# Nanobody replacements against an Mrr domain-containing protein

The target was a type IV restriction endonuclease Mrr domain-containing protein from Gammaproteobacteria.

Target sequence: MVLVEVKKTPAKTGLNTVEDFQEKVEAYRRLFPEKTILPAVLSLGGFTKEAKPFCDAQGIAIAEQIEHY

Starting nanobody, numbered sequentially: QVQLVESGGSLVQPGGSLRLSCAASGRGFGNYIIGWFRQAPGKEREFVAAILVRTGSTNYADSAKGRFTLSRDNTKNTVYLQMNSLKPDDTAVYYCAARFPSRLRTNPFLFPYWGQGTQVTVSS

Every structure and binding outcome here was predicted from a modelled interface rather than measured.

## CDR3 along the target helices

Predicted affinity after Phe100→Tyr + Ser102→Asp + Phe109→Leu + Pro112→Asn fell sharply. In the starting binder, Phe100 lay against target Glu50, Phe109 against target Glu23 and Glu26, and Pro112 against target Phe54, while Ser102 hydrogen-bonded to target Glu19. An aspartate beside that glutamate may have been repelled, but the mutant gave no reliable pose to check.

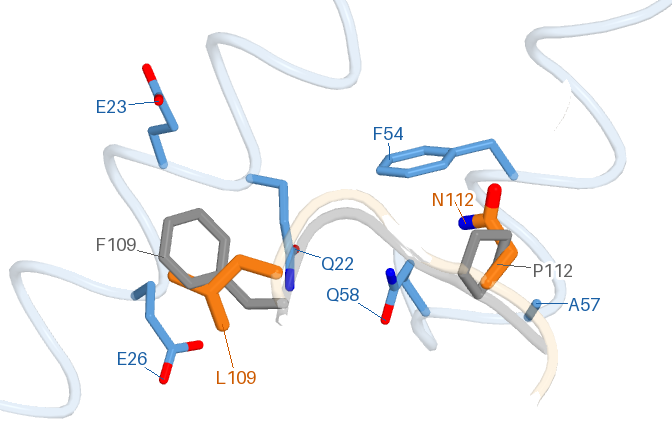
Phe109→Leu + Pro112→Asn overlaid on the earlier pose near target Glu23, Glu26 and Phe54, with old side chains gray, new ones orange and target residues blue. In every panel, a dashed line is a polar contact in that particular model; the discussion ignores those that don't recur across predictions.

The binder bearing Phe100→Tyr + Arg103→Leu + Leu110→Phe + Tyr113→Met was predicted to fall far short of the running best. Leu110 had rested against target Glu19 and Gln22, whereas Arg103 and Tyr113 only grazed the target. Crowding or lost positive charge could have contributed, though no replacement was isolated.

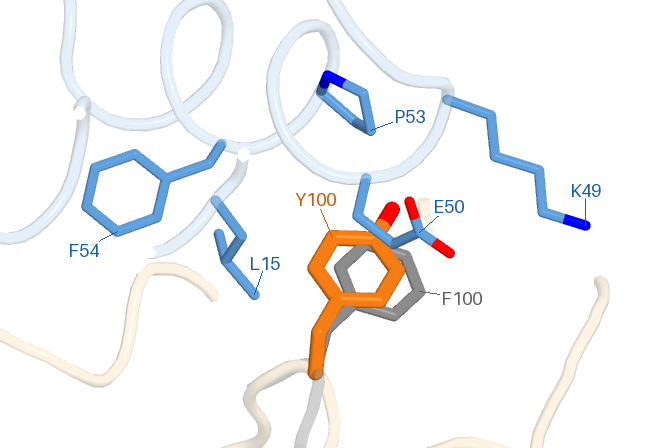
Phe100→Tyr overlaid on the earlier pose near target Leu15, Glu50 and Pro53.

The computed verdict on Leu110→Met was essentially unchanged binding. Methionine stayed against target Glu19 and traded target Gln22 for Glu23, suggesting some tolerance for a flexible hydrophobic side chain. Leucine was retained.

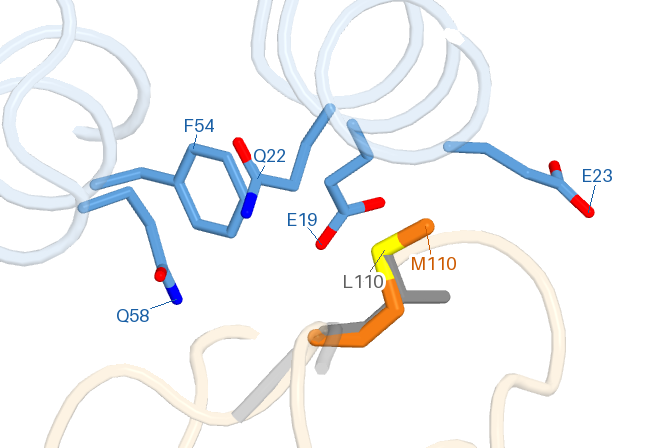
Leu110→Met beside target Glu19, Gln22 and Glu23.

The expected effect of Val53→Trp + Phe111→Tyr was weaker binding. Binder Val53, in CDR2, had no lasting target contact, and Phe111 only brushed target Gln58. The mutant could not be placed reliably, and the old contacts did not explain the loss.

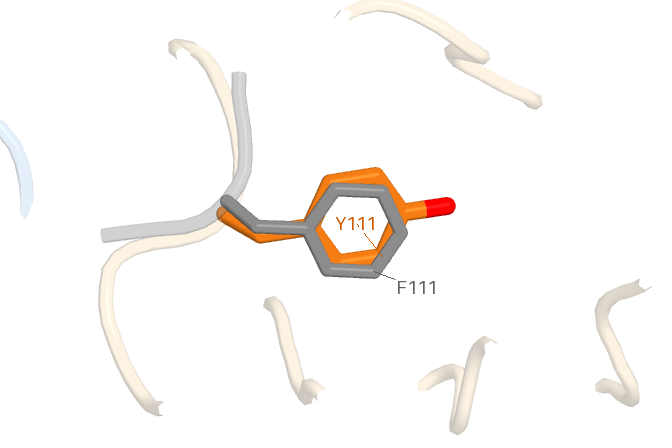
Phe111→Tyr, with no target residue near enough to draw.

With Arg99→Tyr, recognition of the target was predicted to deteriorate severely. Arg99 had formed a salt bridge with target Glu19, which neutral tyrosine could not reproduce. This single replacement suggested that the charge pair helped anchor the loop.

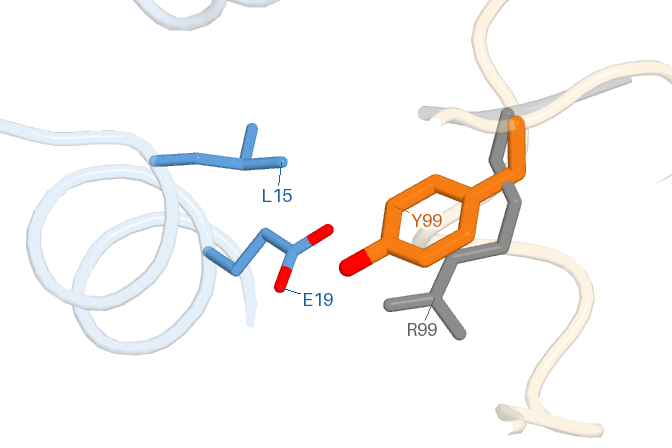
Arg99→Tyr overlaid on the earlier pose near target Leu15 and Glu19.

For the mutant Phe100→Gln + Asn107→Arg, modelled affinity dropped far below the running best. Phe100 had leaned on target Glu50, while Asn107 had no consistent partner. No dependable complex emerged, so this mutant alone could not separate the two effects.

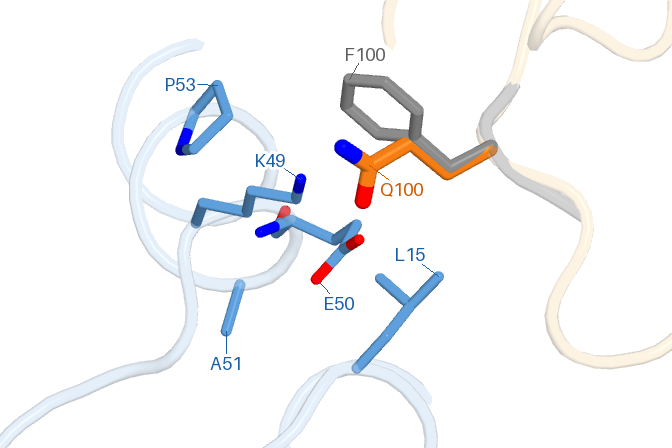
Phe100→Gln overlaid on the earlier pose near target Leu15, Glu50 and Pro53.

## Around target Leu15 and Phe54

Predicted affinity after Phe109→Ile + Pro112→Leu improved, and this mutant became the running best. Ile109 kept the backbone hydrogen bond to target Gln58 and the contact with target Glu26, while shifting from target Glu23 to Gln22. Leu112 still met target Phe54 but also reached target Ala57 and Gln58.

Nearby, binder Asn107 gained a hydrogen bond to target Glu23, and binder Leu110 settled against the same glutamate. Leucine plausibly covered the nonpolar patch better than proline, and the smaller isoleucine may have let the loop sit closer, but the credit belonged to the pair.

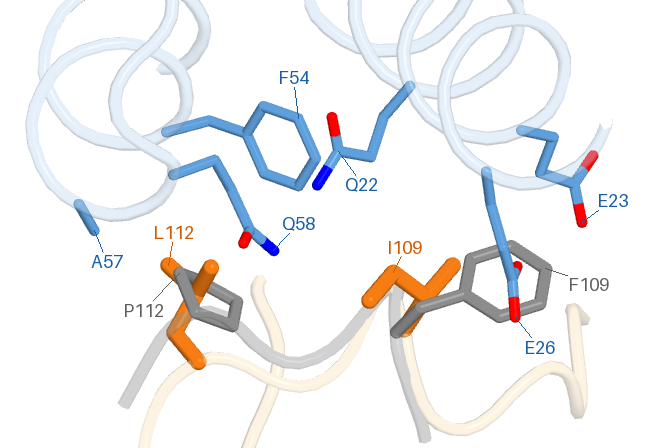
Phe109→Ile + Pro112→Leu beside target Gln22, Glu26, Phe54, Ala57 and Gln58.

The binder bearing Phe100→Gly underperformed the running best in the predictions. By then, the Phe100 ring lay against target Leu15 and Pro53. Glycine left no side chain to meet the target and may also have loosened the loop.

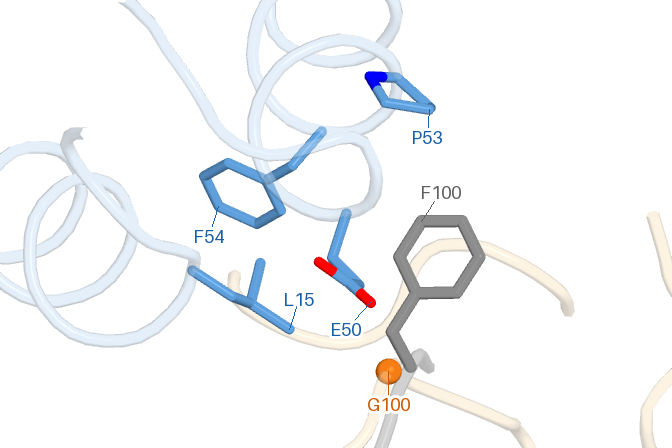
Phe100→Gly beside target Leu15, Glu50, Pro53 and Phe54.

The computed verdict on Arg99→Asn + Ser102→Lys + Ile109→Arg + Leu112→Met was greatly reduced binding. The mutant removed the charge that Arg99 offered target Glu19, replaced the serine bonded to that glutamate, and changed both newly adopted hydrophobic residues. Positive charge added elsewhere apparently did not compensate.

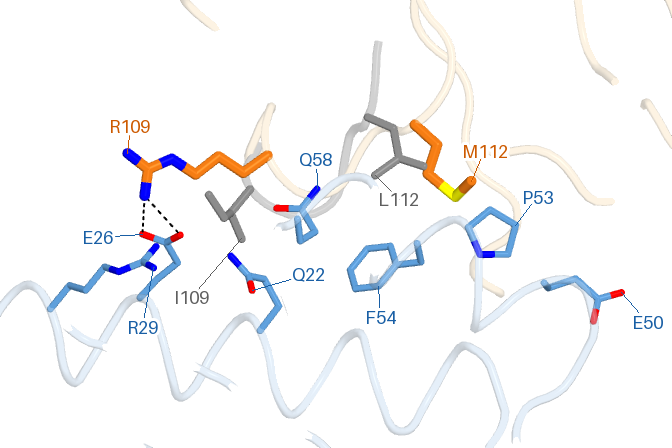
Ile109→Arg + Leu112→Met beside target Gln22, Glu26, Phe54 and Gln58.

## The acidic face from target Glu19 to Glu26

The expected effect of Pro101→Tyr + Asn107→Ser was weaker binding. Pro101 had only skimmed target Leu15, but Asn107 in the running best hydrogen-bonded to target Glu23 and Glu26. Serine may have been too short to span them, or the bulky tyrosine may have disturbed the loop.

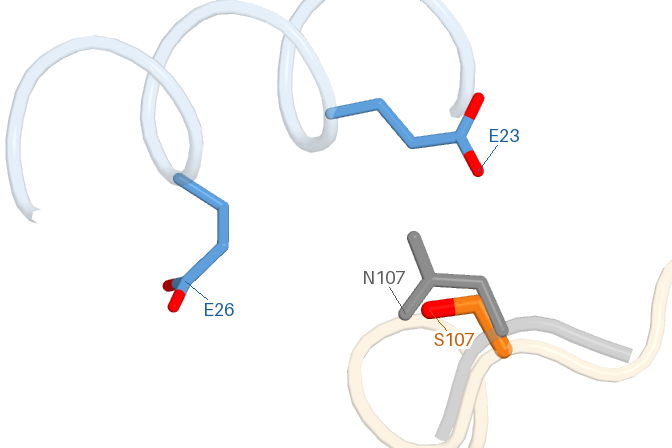
Asn107→Ser beside target Glu23 and Glu26.

With Arg103→Lys + Arg105→His + Asn107→Gln + Ile109→Phe, recognition was predicted to deteriorate sharply. Arg103 had formed a salt bridge with target Asp20, and Arg105 with target Asp20 and Glu23. Histidine, being mostly neutral, probably suited those acids poorly, although the accompanying replacements could also have hurt.

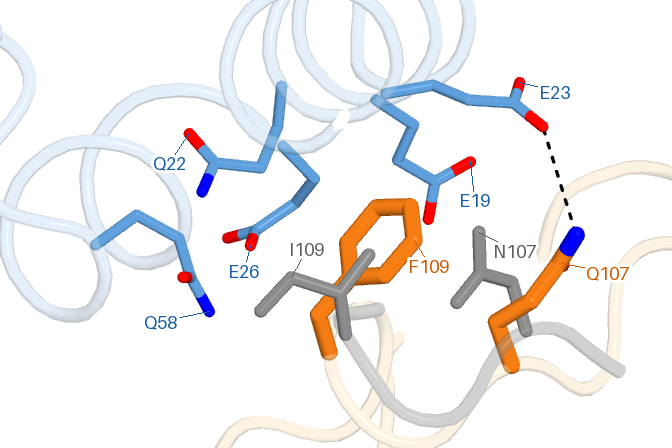
Asn107→Gln + Ile109→Phe beside target Gln22, Glu23, Glu26 and Gln58.

For the mutant Arg105→Lys + Leu110→Pro + Phe111→Ser + Leu112→Arg, modelled affinity was far below the running best. Leu110 had nestled against target Glu19, Gln22 and Glu23, and Leu112 against the patch around target Phe54. No trustworthy pose was found, but proline could have distorted the backbone, and arginine would have brought charge to a largely nonpolar site.

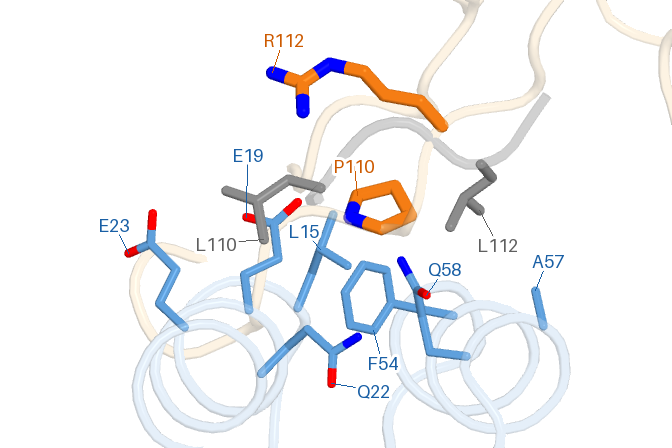
Leu110→Pro + Leu112→Arg overlaid on the earlier pose near target Glu19, Gln22 and Phe54.

Predicted affinity after Arg105→Lys alone improved, making this the running best. Lysine kept the salt bridges to target Asp20 and Glu23. Meanwhile, binder Arg103 gained hydrogen bonds to target Asn16, including its backbone, and a salt bridge to target Glu19. Binder Ser102 lost contact with target Leu15, as did binder Leu110 with target Gln22.

The smaller charged group may have given Arg103 room to settle. The result also pointed to the other replacements as the trouble in the previous mutant.

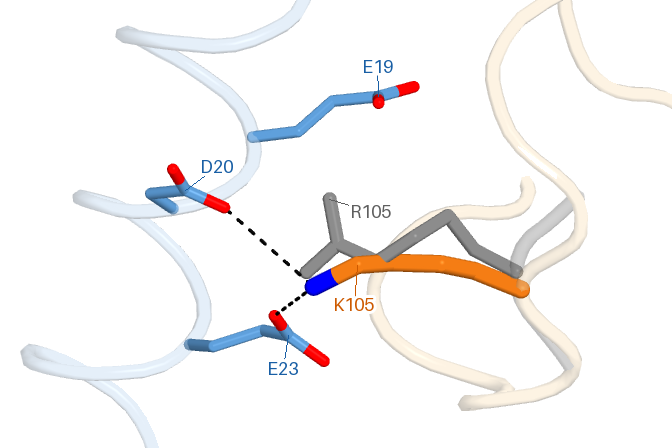
Arg105→Lys beside target Glu19, Asp20 and Glu23.

The binder bearing Ser102→Arg + Arg103→Ser was predicted to trail the running best by a wide margin. Ser102 had hydrogen-bonded to target Asn16 and Glu19, and Arg103 had engaged those residues and target Asp20. Because the swap preserved net charge, the exact placement of these side chains seemed to matter.

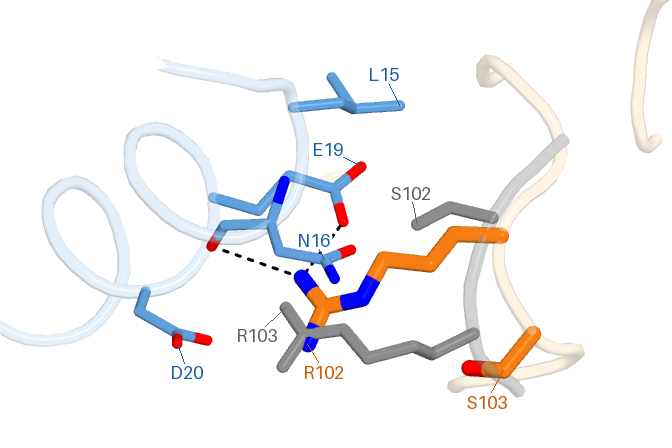
Ser102→Arg + Arg103→Ser beside target Asn16, Glu19 and Asp20.

The computed verdict on Asn107→Arg was much weaker binding. Asparagine had hydrogen-bonded to target Glu23 and Glu26, and although arginine complements acids in principle, the mutant could not be positioned with confidence. The site probably favored a compact amide, consistent with the losses in earlier mutants carrying serine, glutamine or arginine there.

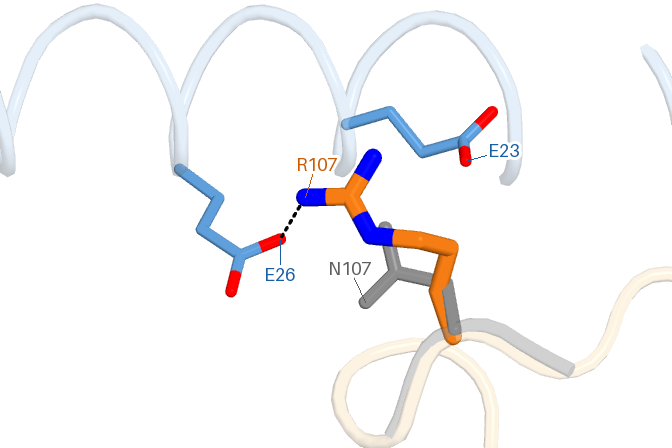
Asn107→Arg beside target Glu23 and Glu26.

## The start of CDR3, facing target Glu19 and Glu50

The expected effect of Arg54→Ser + Arg99→Lys + Phe100→Gln + Pro101→Gly was stronger binding, and all four entered the running best. Lys99 preserved the salt bridge to target Glu19. Gln100 exchanged the ring's contacts with target Leu15, Pro53 and Phe54 for a hydrogen bond to the backbone of target Glu50. Binder position 101 still only grazed target Leu15, and position 54 remained without a steady partner.

The gain came even though Ser102 lost its hydrogen bonds to target Asn16 and Glu19, and Lys105 its bridge to target Asp20. Glycine may have let the loop adjust around the glutamine, but no single replacement could be credited.

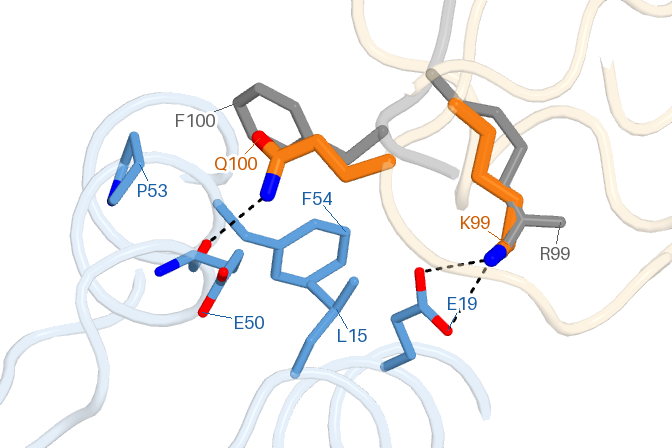
Arg99→Lys + Phe100→Gln beside target Leu15, Glu19, Glu50 and Pro53.

With Lys99→Gln, recognition was predicted to deteriorate steeply. Glutamine could offer hydrogen bonds but not the salt bridge that lysine made with target Glu19. Together with the tyrosine result, this implied a need for positive charge at binder position 99.

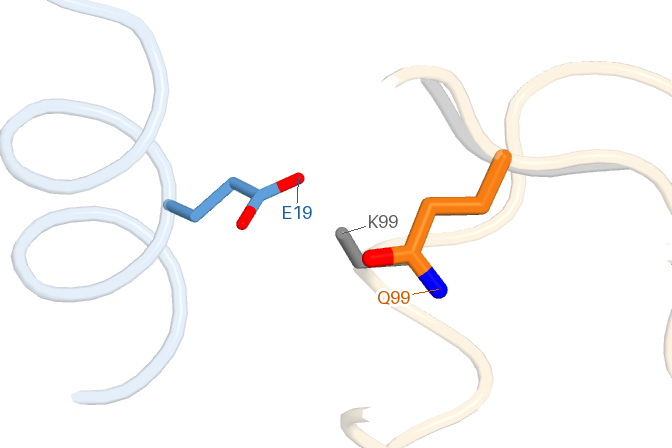
Lys99→Gln overlaid on the earlier pose near target Glu19.

## The whole interface

The best design carried Arg54→Ser + Arg99→Lys + Phe100→Gln + Pro101→Gly + Arg105→Lys + Phe109→Ile + Pro112→Leu. It was predicted to bind far better than the starting nanobody, with a confidently modelled interface.

Final sequence: QVQLVESGGSLVQPGGSLRLSCAASGRGFGNYIIGWFRQAPGKEREFVAAILVSTGSTNYADSAKGRFTLSRDNTKNTVYLQMNSLKPDDTAVYYCAAKQGSRLKTNPILFLYWGQGTQVTVSS

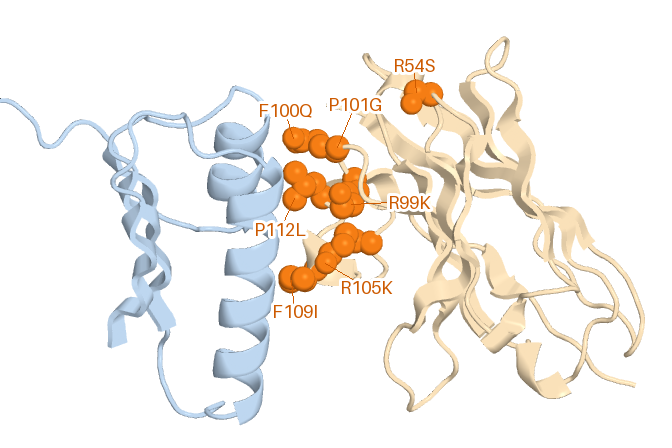
The final complex, with the target pale blue, the binder pale orange and side chains that differ from the start as orange spheres.

The predictions favored a CDR3 with precisely placed positive charges: Lys99 for target Glu19, Arg103 for target Asn16, Glu19 and Asp20, and lysine rather than arginine at 105 for target Glu23. Neutral amides completed the polar contacts, with Asn107 spanning target Glu23 and Glu26 and Gln100 reaching the backbone of target Glu50. In the binder framework, Glu44 also paired with target Arg30, though it was never varied.

For packing, the predictions favored aliphatic side chains: Ile109 against target Gln22 and Glu26, Leu110 between the acidic face and target Phe54, and Leu112 over target Phe54, Ala57 and Gln58. They most clearly disfavored the neutral residues tried at binder position 99 and arginine at 107. Combined mutants also argued, less directly, against removing Arg103 or putting charge or proline into those aliphatic positions.